Substitutions in a nanobody against an antibiotic biosynthesis monooxygenase

The starting design is a 112-residue nanobody, modelled against a helical surface of an antibiotic biosynthesis monooxygenase from Phnomibacter.

Starting nanobody: EVQLVESGGGLVQAGGSLRLSCVASGILDSEYANAWYRQPPGNERDWVATILSDLTDYADSVKGRFTVSRDNAKNTLYLQMNSLEPEDTATYYCWDDKNEIWGQGTLVTVSS

Target, possibly one domain of the full protein: MQPLTRVVKLTLMPEHIEAFRQIFQEHKQHIAAFEGCLELNAYQDNQEPHVFFTISRWSHTQALDNYRYSEFFKLLWSRVKPMFAAKAVAHSMTVV

Backbone model:
Amino acid sequence: MQPLTRVVKLTLMPEHIEAFRQIFQEHKQHIAAFEGCLELNAYQDNQEPHVFFTISRWSHTQALDNYRYSEFFKLLWSRVKPMFAAKAVAHSMTVV
Amino acid sequence: EVQLVESGGGLVQAGGSLRLSCVASGILDSEYANAWYRQPPGNERDWVATILSDLTDYADSVKGRFTVSRDNAKNTLYLQMNSLEPEDTATYYCWDDKNEIWGQGTLVTVSS
């Protein structure tokens, strides 16, 4: 099994920027507590403040999948999706 | 194409109860969330409650007073609102996460 990095670009409607920060702060520790989650941070683009990136590192693909298909994730994602101005874009990556 | 239609809004006195319905024109998939939001006059749309399978979650301001439920046979989402307060006055919208669509809204006015 190989560790992986997951990056997700979120493009929000500007009126939802602060609400997103609050949702992430409320849930960050729960996400990080999933087995195999090694790191998790959110970043705001300095030039486009409505654009955020979440960057997480996972011990292996199944660990990420256990999170992504969990009821916890589905509930969380359902709260953030209405905030989007564009479809979320995600990549799972391996260190080179 | 799924459409959502809310109903059941109206004028109610503080302390009263109201039940909102959201009828979907297609099948609501229990593997995806359905939710209620509300938009108070002059304010942003705020999250109220979500149902996913048999799990429910609520905004702190409505916990213990509101109950979300879903009747899959009728493709209908419900919001039971008890102990209503003037600050609950808003247009209430339903959300279907699978199709990423909103209903048209139903107005609830709570008089003191």
């Amino acid at each position: 099994m190989q560790p992986l990095t997951r990056v997700v670009k979120l493009t929000l409607m500007p009126e939802h920027i602060e609400a997103f920060r609050q949702i992430f702060q409320e849930h960050k520790q729960h996400i990080a507590a999933f087995e195999g989650c090694l790191e998790l941070n959110a970043y705001q683009d300095n030039q486009e403040p409505h654009v955020f990136f979440t960057i997480s590192r996972w011990s292996h693909t199944q660990a990420l999948d256990n999170y992504r298909y969990s009821e916890f994730f589905k509930l969380l994602w359902s709260r953030v999706k209405p905030m989007f101005a564009a479809k979320a874009v995600a990549h799972s990556m391996t260190v080179v | 194409e799924v459409q959502l239609v809310e109903s059941g809004g109206g004028l109610v006195q503080a302390g009263g109860s109201l039940r909102l319905s959201c009828v979907a024109s297609g099948i609501l998939d229990s593997e995806y969330a359905n939710a209620w939001y509300r938009q108070p006059p002059g304010n942003e749309r705020d999250w109220v409650a979500t149902i996913l399978s048999d799990l429910t979650d609520y905004a702190d301001s409505v916990k213990g007073r509101f109950t979300v439920s879903r009747d899959n046979a009728k493709n209908t989402l419900y919001l039971q609102m008890n102990s209503l307060e003037p600050e609950d006055t808003a247009t209430y919208y339903c959300w279907d996460d699978k199709n990423e669509i909103w209903g048209q809204g139903t107005l609830v006015t709570v008089s003191s």

Residues are numbered sequentially along each chain, without an antibody numbering scheme. In the nanobody's CDR2 loop, Leu52 rests against target Lys74 and Leu75, and Leu55 against target Glu71. In CDR3, Asp97 and Glu100 form salt bridges with target Lys81, while Trp95 lies on target Pro82. The framework contributes too, with Trp102 on target Pro82, Trp47 on target Arg79 and Glu44 beside target Glu15.

Nothing here is measured in a lab: the structures are predictions, and each outcome is judged from how the predicted interface rates. Every candidate is made from, and compared with, the best design so far, called the reference.

1. Q: What does E31W do in CDR1? A: The candidate scores below the reference. Glu31 only grazes target Lys74, and the much larger tryptophan does no more. The contacts leave the drop unexplained, though giving up a negative charge near a lysine is a plausible cost.

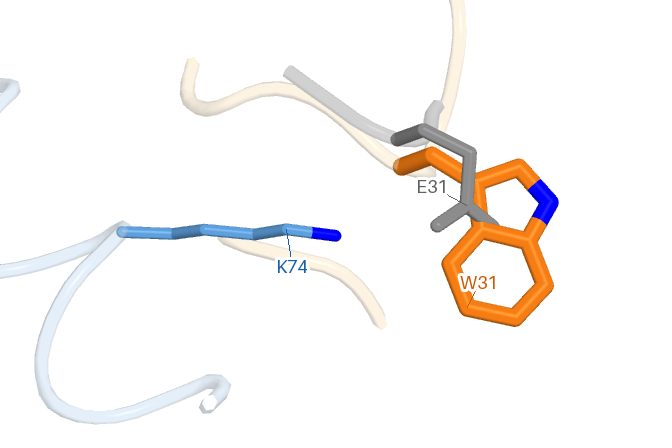
E31W near target Lys74, with the old side chain in gray, the new one in orange and target residues in blue. Dashes in these pictures mark polar contacts in a single prediction; the text follows the consensus of the predictions, so the two can differ.

2. Q: How does L55R fare in CDR2? A: It scores level with the reference, so Leu55 stays. Arginine keeps the leucine's contact with target Glu71 and adds a salt bridge to it. A charge pair exposed to water often gains little, which may be why this one makes no difference.

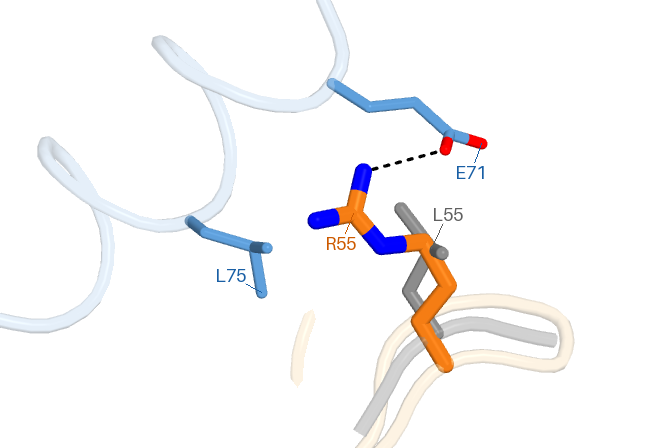
L55R with target Glu71 and Leu75.

3. Q: What follows from N34T in CDR1? A: The score is essentially unchanged, and the reference is kept. Neither asparagine nor threonine has a steady contact with the target, so this exchange of small polar side chains appears to leave the interface alone.

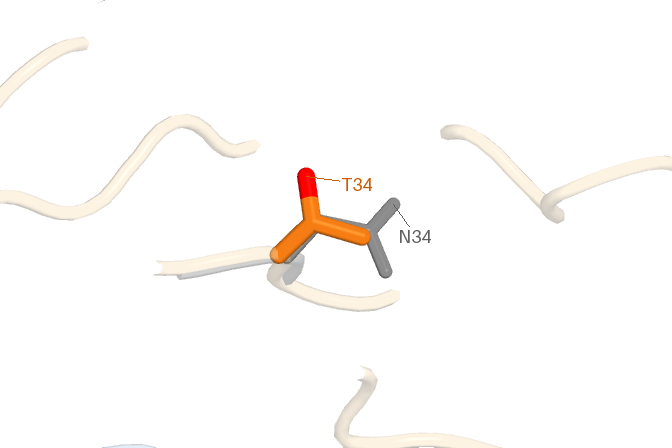
N34T, with no target residue near enough to draw.

4. Q: And A33P, one position earlier in CDR1? A: This candidate outperforms the reference in silico and takes its place. Ala33 just brushes target Ser78, whereas proline sits against both Ser78 and Lys74. Its ring probably fills space along the target helix, and it may also stiffen the loop.

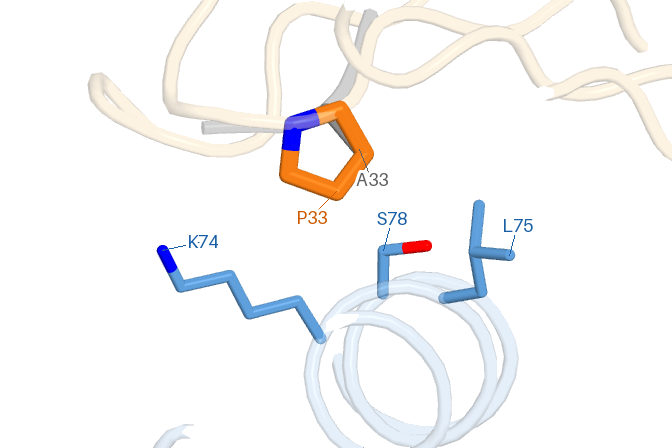
A33P with target Lys74, Leu75 and Ser78.

5. Q: What happens when P33N in CDR1 is combined with T50I in CDR2? A: The pair scores far below the reference and is dropped. Pro33 lies against target Lys74 and Ser78, and Thr50 against target Leu75, but the candidate cannot be placed reliably enough to read new contacts. Losing the ring could be responsible, as could a larger, hydroxyl-free side chain at 50, and the two cannot be separated.

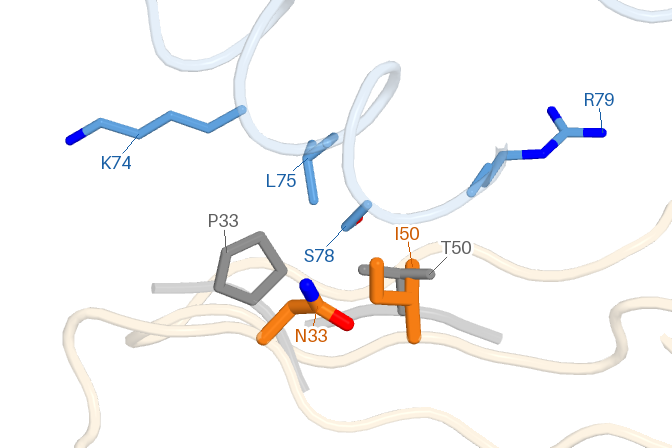
P33N and T50I with target Lys74, Leu75, Ser78 and Arg79.

6. Q: Does L55V change anything in CDR2? A: It roughly ties with the reference, which stays. Leucine rests on target Glu71, while the shorter valine only skims Glu71 and Leu75. Elsewhere, nanobody Glu44 no longer sits close to the like charge of target Glu15. Together with the arginine result, this suggests that little depends on a snug fit at 55.

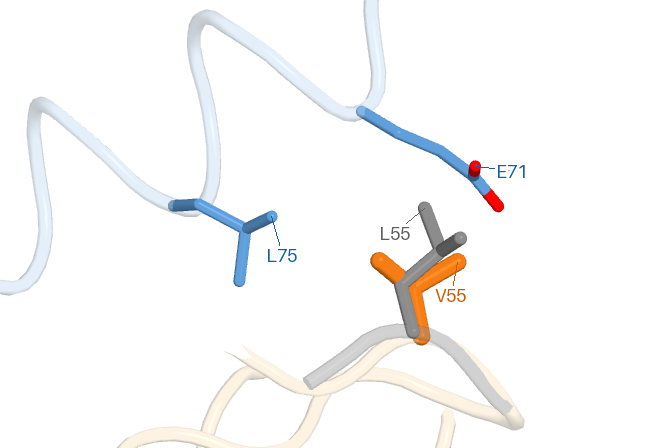
L55V with target Glu71 and Leu75.

7. Q: What is the effect of E100Q in CDR3? A: The candidate underperforms badly in silico, and Glu100 is retained. In the reference, the glutamate lies along target Lys81 and forms salt bridges with both Lys81 and Lys87. With glutamine, the prediction settles on no trustworthy arrangement. Since the two side chains are almost the same size and shape, the lost charge is the likely cause.

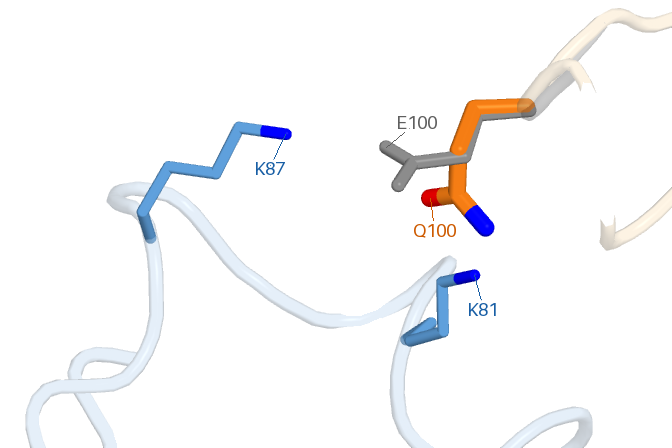
E100Q laid onto the earlier design's pose, with target Lys81 and Lys87.

8. Q: Where does S53H in CDR2 lead? A: It scores above the reference and is carried forward alongside Pro33. Ser53 has no lasting contact with the target, while the longer histidine just reaches target Glu71. Nanobody Glu31 also gains a salt bridge with target Lys74. The direct contact is light, so some of the benefit may come from how the neighboring loops settle.

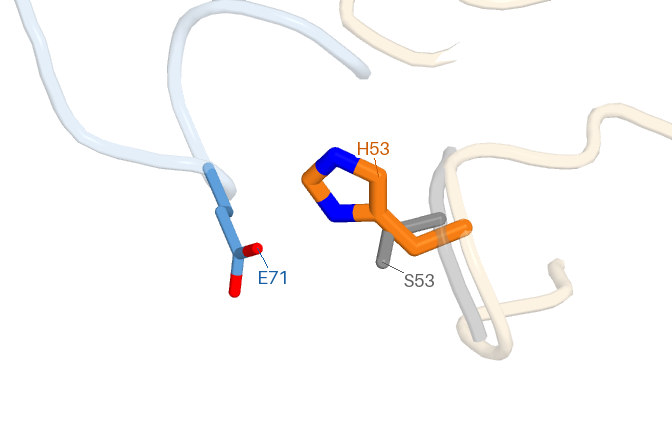
S53H with target Glu71.

9. Q: How does E31D compare in CDR1? A: The two designs score about alike, and Glu31 remains. The glutamate's salt bridge with target Lys74 gives way to a backbone hydrogen bond between Asp31 and that same lysine. Either acid is accepted here, whereas tryptophan lost ground in the starting design, which suggests that a negative charge suits this spot more than bulk does.

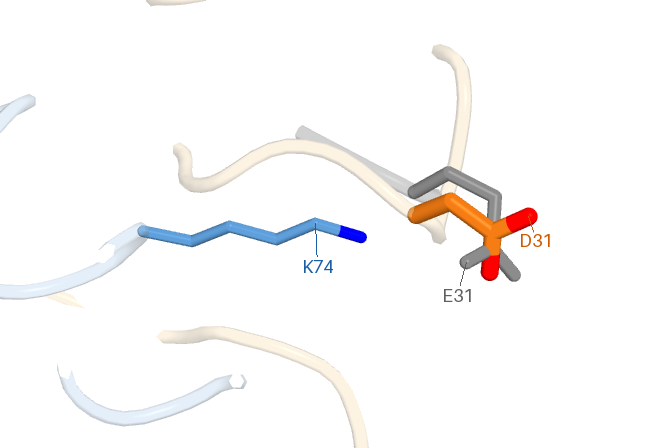
E31D with target Lys74.

10. Q: What comes of L52V in CDR2? A: The score falls far below that of the reference, so Leu52 is kept. This leucine nestles among target Glu71, Lys74 and Leu75, and the valine candidate has no dependable modelled position. Valine is shorter and branches right beside the backbone, so it probably cannot fill the same space.

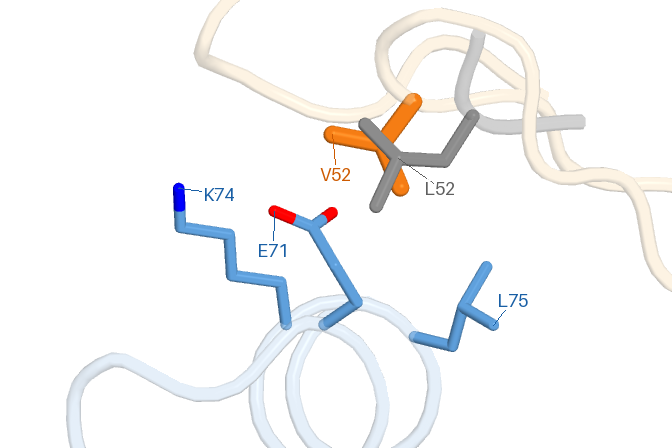
L52V with target Glu71, Lys74 and Leu75.

11. Q: How do T50S in CDR2 and D97G in CDR3 fare together? A: They underperform the reference by a wide margin in silico and are set aside. Ser50 trades the threonine's contact with target Leu75 for a hydrogen bond to target Ser78. Gly97 loses all that the aspartate provides: contact with target Ser78, and a salt bridge and backbone hydrogen bond to target Lys81. New hydrogen bonds involving backbone atoms, from nanobody Glu31 to target Lys74 and from nanobody Tyr37 to target Ser78 and Arg79, do not compensate. Losing the acid looks costly, but neither substitution is tested alone.

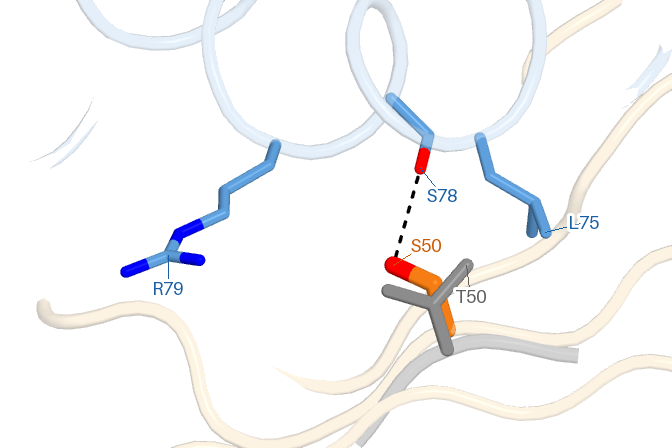
T50S with target Leu75, Ser78 and Arg79.

12. Q: What about T50W by itself in CDR2? A: This candidate scores well below the reference, a large drop, and Thr50 stays. Threonine fits against target Leu75, while tryptophan leaves the complex without a credible pose. The large double ring may simply have too little room between the nanobody and the helix.

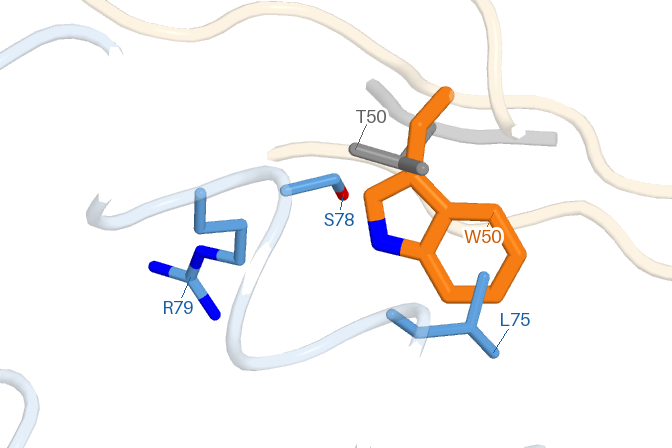
T50W with target Leu75, Ser78 and Arg79.

13. Q: What does L52I do in CDR2? A: It underperforms heavily in silico and is not adopted. Isoleucine still meets target Lys74 and Leu75 but loses the leucine's contact with target Glu71. The two side chains have the same atoms, so shape seems to matter more than hydrophobicity alone. Like valine, isoleucine branches next to the backbone, whereas leucine branches one carbon farther out.

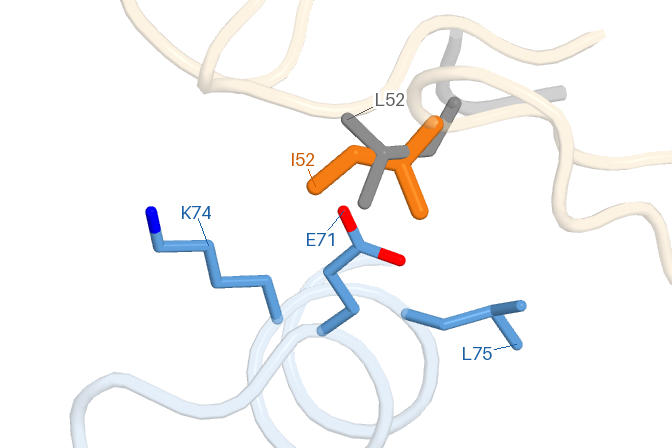
L52I with target Glu71, Lys74 and Leu75.

14. Q: How does E100Y turn out in CDR3? A: It scores far below the reference, which is unchanged. Tyrosine still lies against target Lys81, but the glutamate's salt bridge is gone. An aromatic ring can pair favorably with lysine, yet here it appears to be no replacement for a negative charge.

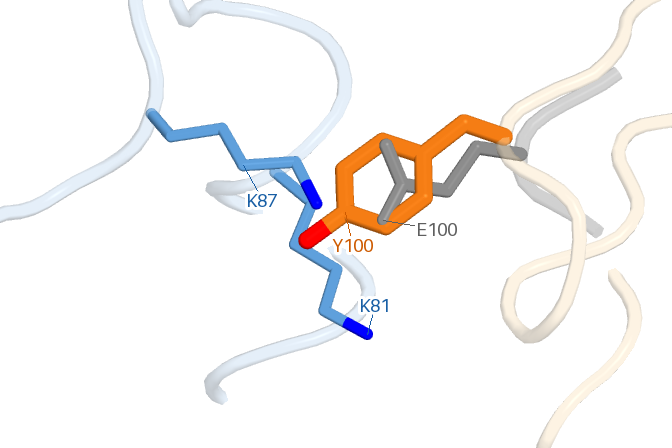
E100Y with target Lys81 and Lys87.

15. Q: What results from L52V in CDR2 with D97S in CDR3? A: The combination scores far below the reference and is discarded. Leu52 contacts target Glu71, Lys74 and Leu75, and Asp97 contacts target Ser78 and pairs with Lys81, but the candidate's placement is too uncertain to describe. L52V alone already causes a large drop, so the result says little about serine at 97.

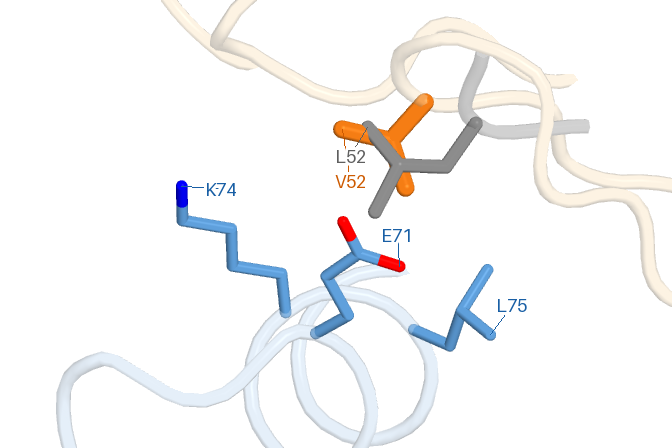
L52V with target Glu71, Lys74 and Leu75.

16. Q: How do N34T in CDR1 and D57E in CDR2 perform as a pair? A: They outperform the reference in silico, and both are carried forward. Position 34 stays clear of the target with either residue. Asp57 has no steady contact, but glutamate, one carbon longer, reaches target Leu75. Nanobody Glu31 also picks up a backbone hydrogen bond with target Lys74. N34T alone made no difference in the starting design, which hints that the extra reach at 57 matters, although D57E is never tested separately.

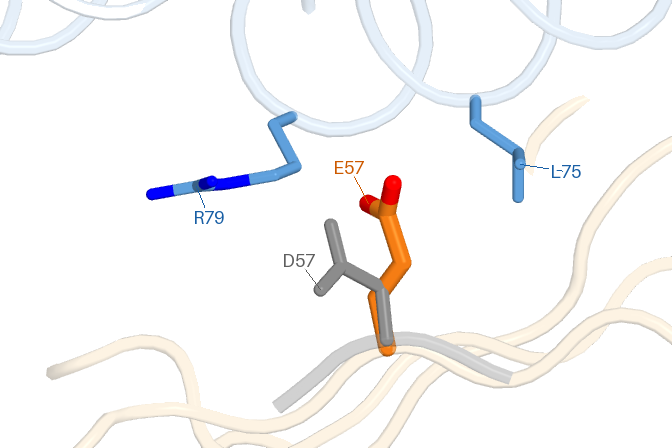
D57E with target Leu75 and Arg79.

17. Q: What is the effect of E100H in CDR3? A: The candidate scores far below the reference, and Glu100 stays. Histidine keeps contact with target Lys81 but offers a hydrogen bond in place of the salt bridge. The wider interface shifts as well. Nanobody Glu57 gains a hydrogen bond to target His27 and a salt bridge with target Arg79, while nanobody Asp60 comes close to the like charge of target Glu26. Nanobody Glu31 loses its salt bridge with target Lys74, and Leu52 and Leu55 lift off target Leu75. The acid at 100 may therefore help hold the whole nanobody in position.

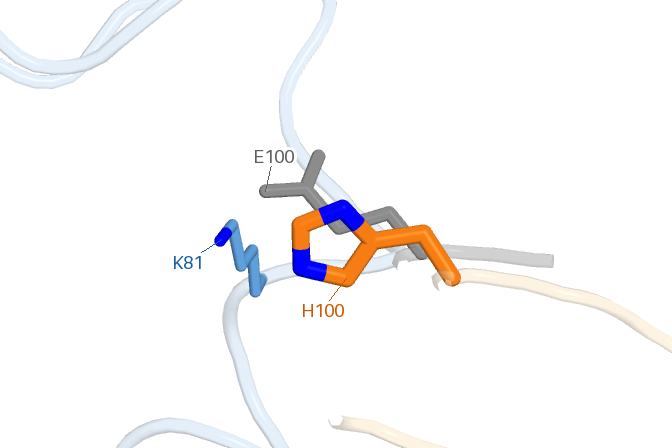
E100H with target Lys81.

18. Q: Does L55I make a difference in CDR2? A: It scores on a par with the reference, so Leu55 is kept. Both side chains rest on target Glu71 and Leu75. The same exchange is very costly at 52, which suggests that position 55 is much less constrained in shape.

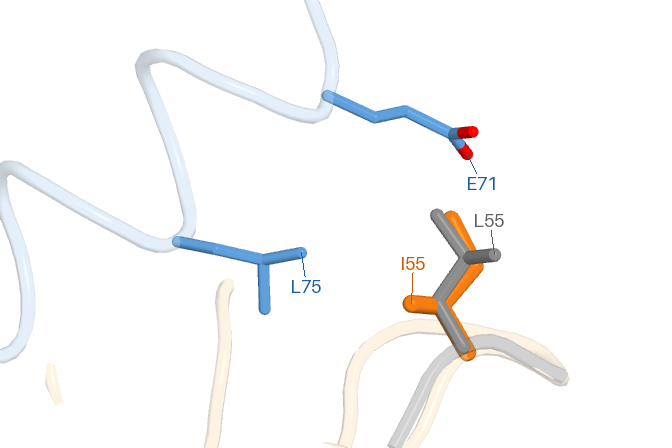
L55I with target Glu71 and Leu75.

The best design overall is candidate 16, which carries A33P, N34T, S53H and D57E. It scores far above the starting design, and its interface is predicted with confidence.

Final nanobody: EVQLVESGGGLVQAGGSLRLSCVASGILDSEYPTAWYRQPPGNERDWVATILHDLTEYADSVKGRFTVSRDNAKNTLYLQMNSLEPEDTATYYCWDDKNEIWGQGTLVTVSS

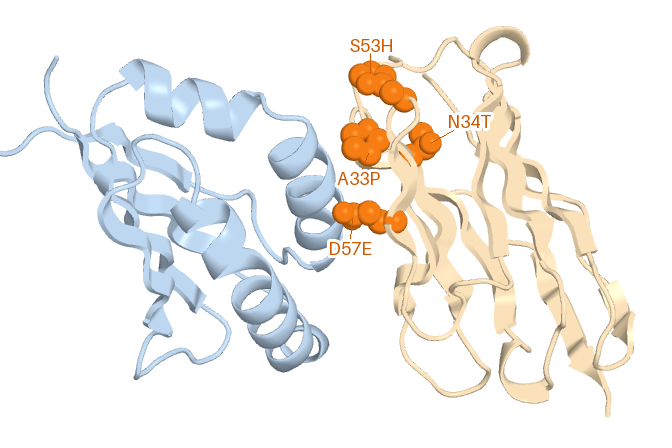
The whole final complex, with the target in pale blue, the nanobody in pale orange and the side chains that differ from the start as orange spheres.

Against this target, the predictions favor a binder that combines acids facing the lysines with a close fit along the helical surface from Glu71 to Pro82. The clearest charge preference is for Glu100 opposite target Lys81, where glutamine, tyrosine and histidine all lose heavily. Nanobody Asp97 pairs with the same lysine and looks worth keeping, though it is only changed in combination. Either glutamate or aspartate suits position 31, facing target Lys74.

The clearest shape preference is for Leu52 among target Glu71, Lys74 and Leu75. Around it, the favored design has Pro33 against target Lys74 and Ser78, His53 hydrogen bonding to target Glu71 in the final model, and Thr50 and Glu57 against target Leu75. Nanobody Trp95 and Trp102 cover target Pro82 and Trp47 meets target Arg79, but none of these is varied. Position 55 is permissive, accepting leucine, isoleucine, valine or arginine.

The predictions argue against removing the negative charge at 100, placing valine or isoleucine at 52, and introducing tryptophan at 31 or 50.